Side-chain swaps in a minibinder against a TIGR02453 family protein

The target was a TIGR02453 family protein from Lachnospiraceae.

Target sequence: MFKDATTMIRDYIFKNGKEWENIIHEPEFGKYFTVQGTALKNVPAGYEKEHPQGEYLKFKSWYLEYPIRDEELADAGAFVVKAAELFRIMKPFNDYLNKALAGFQMPVR

Starting binder sequence: QDELYRLLDKFYRKVRKRKNKEDDDETIIPMMEFKGALFYIVRRLDGGKPSYSLRIATKPERLDEEAAAAEAAEAE

Backbone model:
């Protein structure tokens, strides 16, 4: 069931790869983030092996991670300011994935 | 903008209240949702010293992970 969400994201990246590349290679984004996720060995059936976004078409999840500095966690003001800045920087990435997931419903088991 | 800062302040307070009674090598601390993004803290023990990372994920990816963890807890 959650594989439907993964399939929706993968298909959207396949169809909208230029926007994806612009987002993840934006210099300010790349300063803080590399897209993380568990990867498959091969691009799933239905996609070309040599697609320009082939690396990310192998992913089973797409998330961002920022190692928090001690001083950023020790102070409420520093934490809030940093986290808000990170959200501003990642917002195009979040918006892209939310568009990919438009209409997704959490499955009932 | 004011909503984001308010939510982050509330989130920070939850993170700082979190007791480490059941410390594993990796622990997921409470999440916050804002505009379809889930923010959560991952605490890791690197050579006995804790490190913290902020993760940002989509709801379907994170909630799938929580559903699996909840099923494991219920099996006990």

All structures and binding outcomes here were predicted by computer, and none was measured in an experiment.

The first mutant carried Y5→I and Y12→L in the binder's first helix, with E61→Q and A67→F in its second. It ranked lower than its parent, the starting design. Binder Y12 had hydrogen-bonded to the backbone of target L73 and A74, whereas leucine, lacking a hydroxyl, kept only the packing against target A76 and F79. Binder I5 also lost target A84. The missing hydrogen bonds were a plausible cause, though no swap was tested alone.

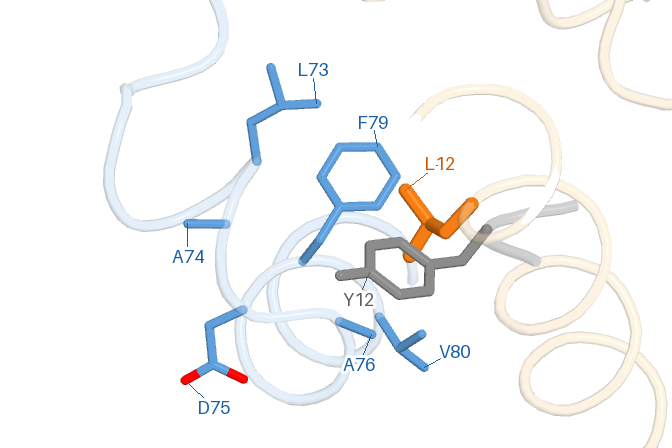
Y12→L beside target L73, A74, A76 and F79, with the old side chain gray, the new one orange and target residues blue. Each close-up shows one of several predicted models, with close polar atoms joined by dashes; only those that persist from model to model count as bonds in the text.

Combining R16→Q in the first helix, F34→Y in the first strand, I56→F in the third and D64→E in the second helix left predicted affinity about the same. Binder I56 had packed against target M90, and the larger ring also reached F33, L64, L86 and F87. Binder Q16 and Y34 preserved the old contacts, while E64 only grazed target F2. The broader packing brought no net gain in this combination.

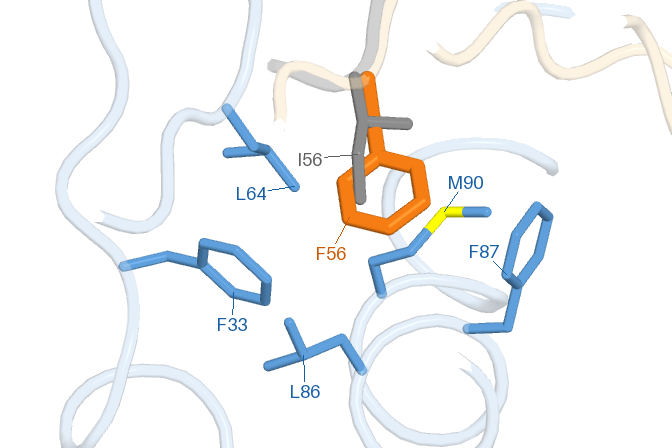
I56→F among target F33, L64, L86, F87 and M90.

With D9→L in the first helix and L45→I in the second strand, the rank hardly moved. Leucine settled against target V80, which aspartate had only brushed, and binder position 45 had no lasting contact in either form.

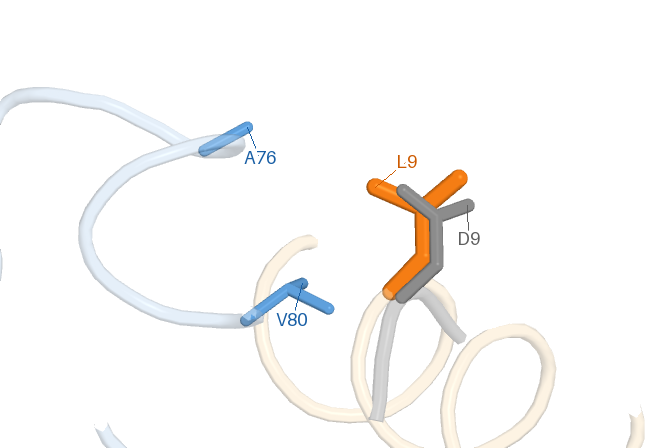
D9→L near target A76 and V80.

The next mutant joined K19→I in the first helix and I41→V in the second strand to F34→Y and I56→F. Predicted affinity was higher, and it became the parent. Binder K19 had lacked a steady partner, but isoleucine lay against the nonpolar target L73. Binder V41 touched target I68 in place of F79, F56 again filled the hydrophobic patch around target M90, and the backbone of binder G36 bonded to target N94 and N98. Since Y34 and F56 had already appeared without benefit, I19 or V41 probably contributed, perhaps in concert with them.

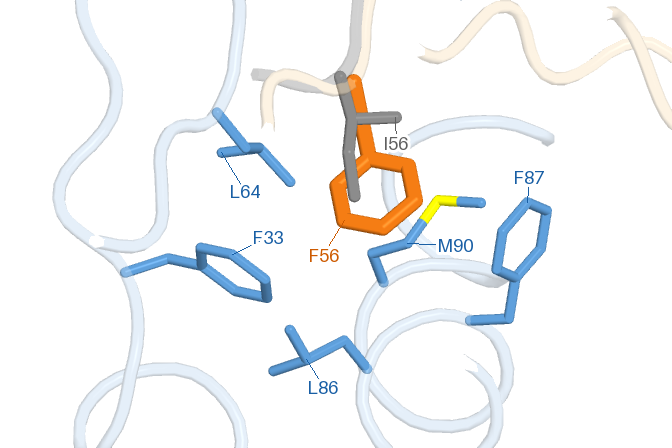
I56→F with target F33, L64, L86, F87 and M90 around it.

T58→G, in the loop after the third strand, and E66→A, in the second helix, gave a mutant that ranked level with the new parent. Glycine gave up threonine's packing against target L97 and L101, and binder G36 lost its hydrogen bonds, suggesting that neither feature was essential. Binder position 66 had no stable contact.

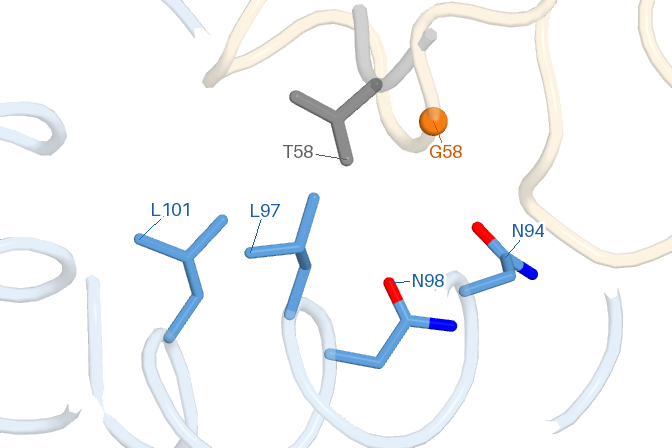
T58→G near target N94, L97, N98 and L101.

The helix swaps Y5→E and P60→S made little difference to predicted affinity. Binder E5 held target V80 but lost A84. In the second helix, proline had rested on target A5, L101 and F104, while serine merely skimmed A5 and I9. Both original side chains appeared replaceable.

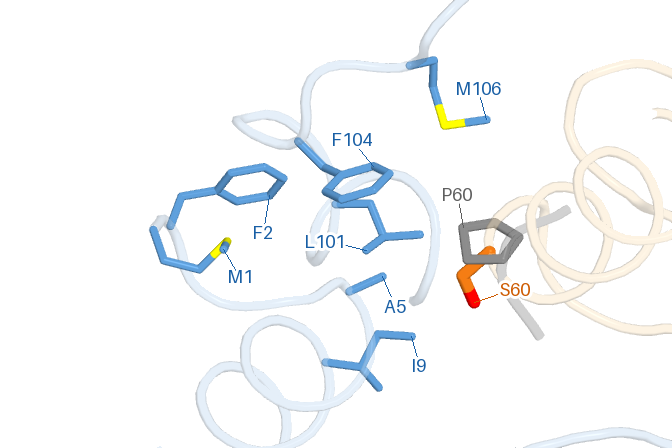
P60→S with target A5, I9, L101 and F104.

A mutant bearing Y5→L and the second-helix swaps E61→L, L63→F and D64→E ranked alongside the parent. Binder L61 exchanged a hydrogen bond to the backbone of target W62 for wider packing that included A5, T6 and I9. Binder F63 met target M106 and P107 instead of F2, but L5 made only faint contact and E64 approached the like charge of target D4. Gains and losses may have cancelled.

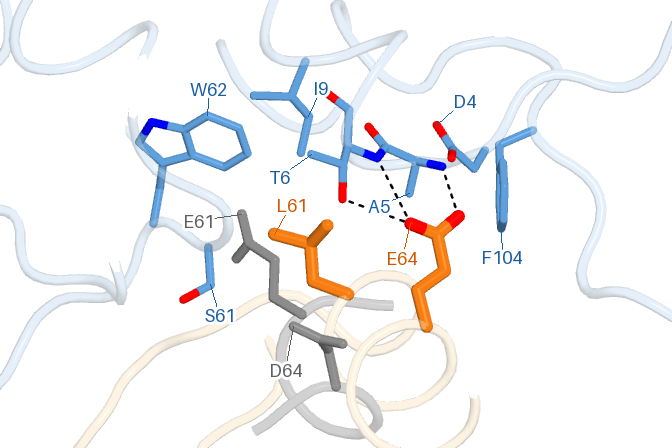
E61→L and D64→E near target D4, A5, T6, I9 and W62.

Predicted affinity held steady with Y5→V, P60→N and the second-strand swap F39→I. Binder I39 leaned on target F87 as phenylalanine had, so an aromatic ring seemed unnecessary there. Binder V5 retained only target V80, and N60 only target L101.

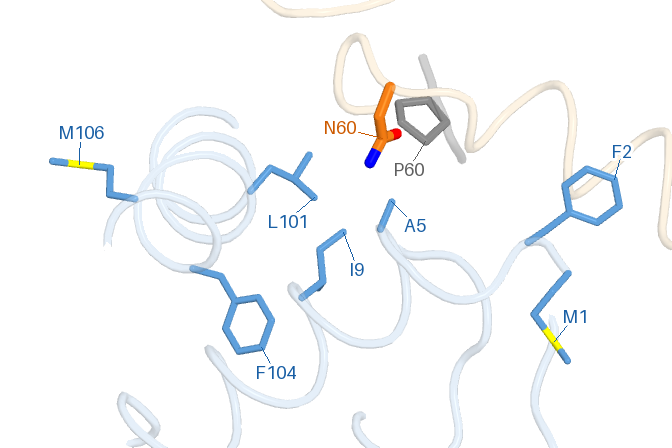
P60→N beside target A5, L101 and F104.

Swapping R44→M in the second strand and E65→F in the binder's second helix left the rank much as it was. Methionine could not reproduce arginine's salt bridge to target E65, and binder S53 lost its hydrogen bond to that same glutamate. Binder F65 found no steady partner. The charge pair seemed to add little, as is common when water competes for such groups.

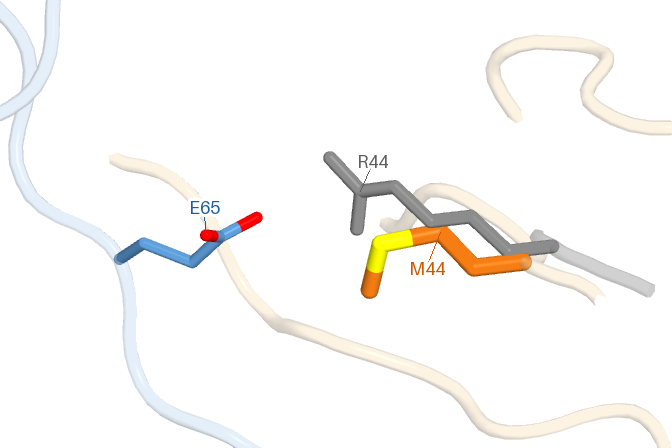
R44→M opposite target E65.

The loop swap G36→H came with the strand swaps V41→M, S53→H and F56→T, and predicted affinity was essentially unchanged. Threonine lost the ring's contacts with target F33, L86 and F87 but hydrogen-bonded to N94. Meanwhile binder H36 reached target L101 and F104, M41 added target F79, and H53 added target P67. These additions may have offset both the smaller side chain and the loss of binder I19's contact with target L73.

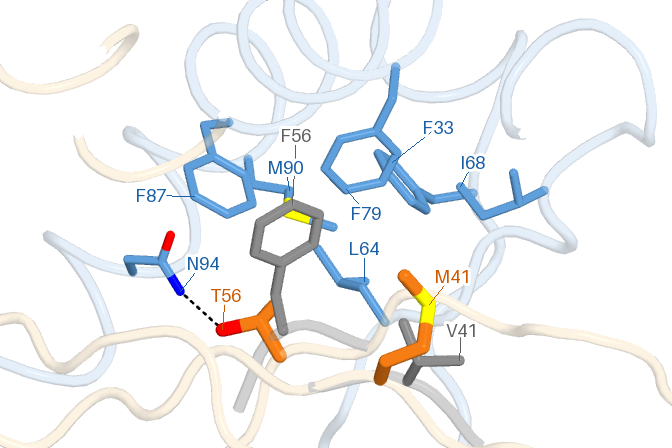
F56→T and V41→M among target F33, L64, I68, F79, F87, M90 and N94.

The strand swaps R44→Y, Y52→I, F56→L and A57→L together lowered predicted affinity. Binder positions 52 and 56 kept their backbone pairing with target I68 and L64, but the L56 side chain reached only target M90, and binder V41 lost target I68. Binder Y44 replaced the salt bridge with a hydrogen bond, and L57 gained target Y63. Thinner hydrophobic packing, without the compensation seen alongside threonine, was one possible explanation, although the swaps were not separated.

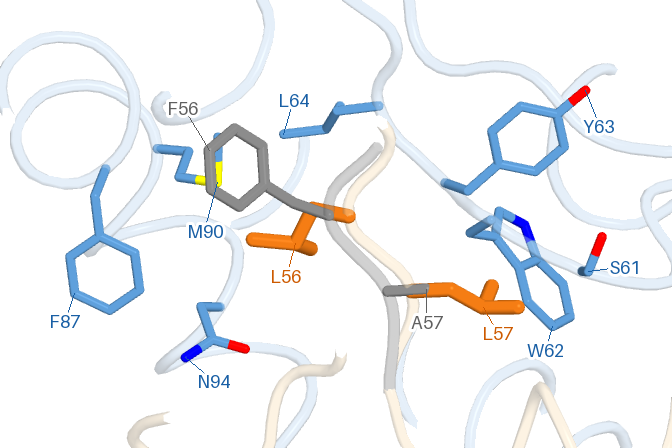
F56→L and A57→L near target Y63, L64, F87 and M90.

With A37→E, F39→I and S53→L in the strands and E61→I in the second helix, the mutant ranked about equal to the parent. Binder E37 lay against target M90 and N94, and I39 kept target F87. Binder L53 and I61 surrendered hydrogen bonds to target E65 and W62, respectively, for new nonpolar contacts, in what looked like an even trade.

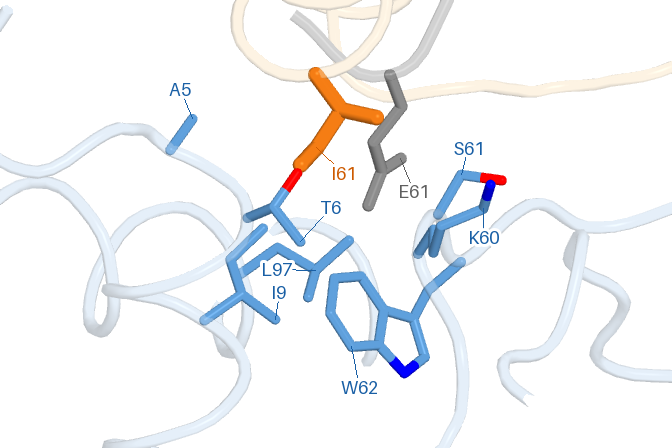
E61→I beside target A5, T6, I9, S61 and W62.

Q1→S at the binder's amino terminus was paired with L45→I. This mutant ranked higher and became the parent. Neither position touched the target steadily before or after, so the contacts did not explain the gain.

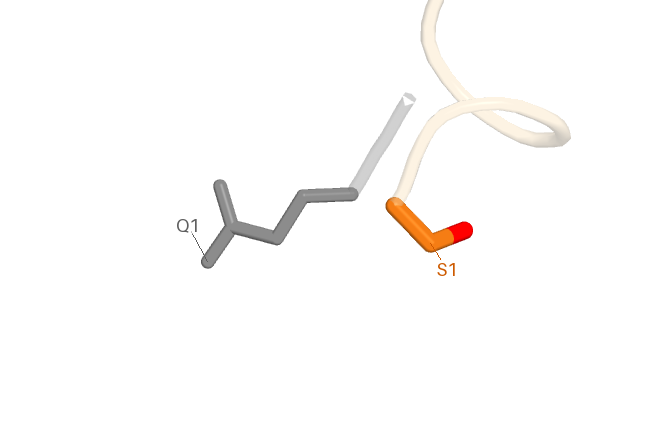
Q1→S, with no target residue near enough to be drawn.

In the first helix, Y5→E and the reversion I19→K gave lower predicted affinity. Lysine lost isoleucine's hold on target L73, glutamate lost target A84, and binder L8 shifted from target A83, A84 and F87 to F79. Because Y5→E had been tolerated in an earlier mutant, removing I19 was the likelier cause, though the swaps may have acted jointly.

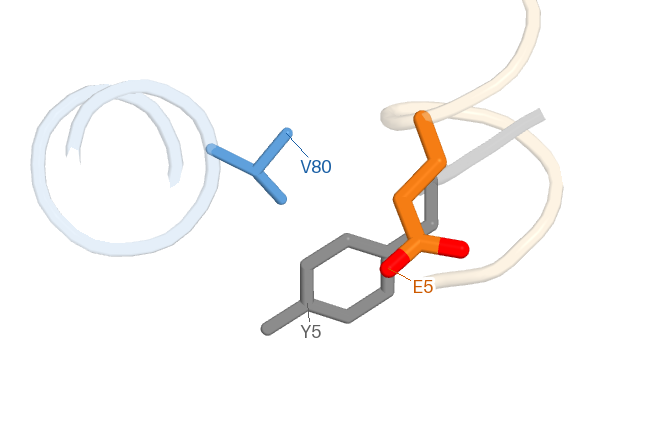
Y5→E beside target V80, with the old binder overlaid on the new pose.

D2→A, Y5→L and R16→L in the first helix, together with P60→G, produced no clear change in rank. Binder L16 could not form arginine's hydrogen bond to the backbone of target L73, L5 made only slight contact, and A2 had no steady partner. Glycine traded proline's packing on target L101, F104 and M106 for a backbone hydrogen bond with target F2.

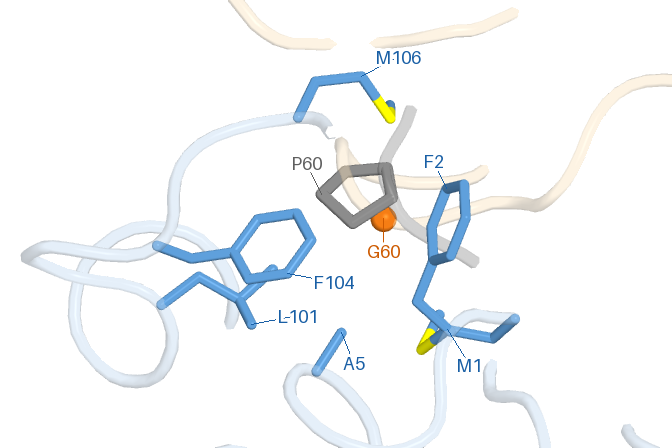
P60→G near target F2, L101, F104 and M106.

R16→Q and F39→I were then combined with K35→Q, in the loop after the first strand. Predicted affinity was higher, making this mutant the parent. Lysine had scarcely reached target N94 and N98, whereas glutamine packed against target F87 and K91; a neutral side chain may sit more easily beside that positive charge. Binder Q16 and I39 preserved existing contacts, and G36 regained its bond to target N98. Both Q16 and I39 had appeared in mutants of unchanged rank, which pointed to Q35 without isolating it.

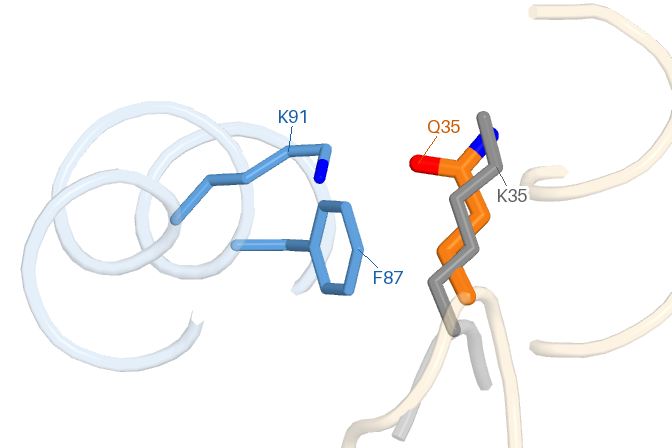
K35→Q beside target F87 and K91.

A mutant with Q35→D, R44→E and P60→H ranked about the same as that parent and was not carried forward. Binder D35 formed a salt bridge with target K91 but lost F87, while binder E44 put a like charge beside target E65. Histidine kept proline's packing partners. The salt bridge gained may have balanced the one lost.

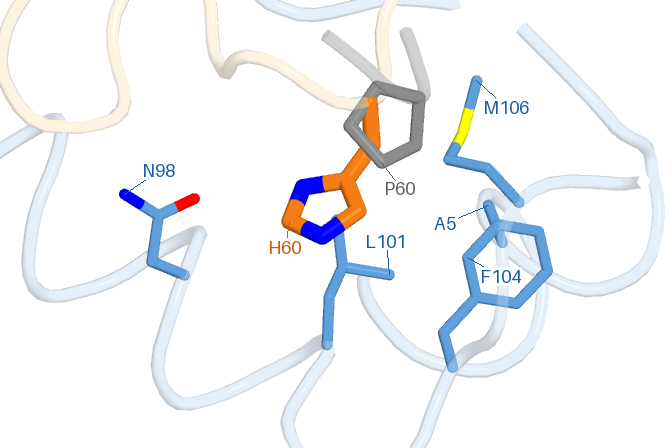
P60→H with target L101, F104 and M106.

The best design therefore carried Q1→S, R16→Q, K19→I, F34→Y, K35→Q, F39→I, I41→V, L45→I and I56→F. It ranked far higher than the starting binder, and its interface was predicted with confidence.

Final binder sequence: SDELYRLLDKFYRKVQKRINKEDDDETIIPMMEYQGALIYVVRRIDGGKPSYSLRFATKPERLDEEAAAAEAAEAE

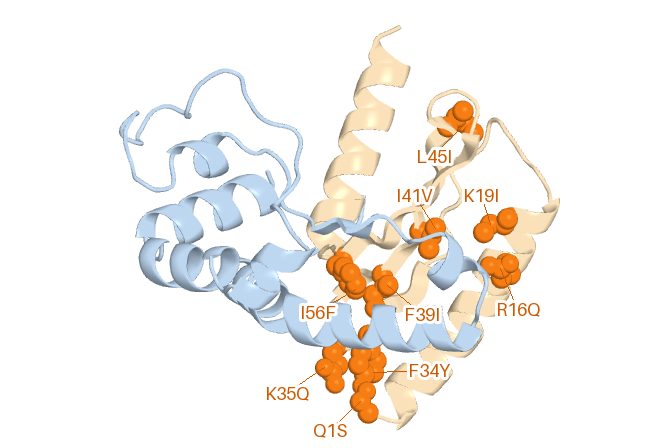
The final complex, with the target pale blue, the binder pale orange and side chains that differ from the start as orange spheres.

Overall, the predictions favored a binder whose third strand paired, through the backbone of positions 52, 54 and 56, with target I68, Y66 and L64, with hydrophobic packing alongside. In the first helix, binder L4, L8 and F11 covered the target helix from F79 to F87, Y12 supplied both a ring and a hydroxyl for the target backbone, and nonpolar I19 met target L73. Binder F56 fitted the patch of target F33, L64, L86, F87 and M90. Target F87 also accepted either aromatic residue tried at binder position 34, and phenylalanine or isoleucine at 39, while glutamine or aspartate at binder position 35 suited target K91.

Binder positions 5, 44, 53, 58, 60 and 61 tolerated varied chemistry. The swaps to avoid, each inferred from mutants with several changes, were leucine for Y12, lysine for I19, and a smaller side chain for F56 without added packing elsewhere.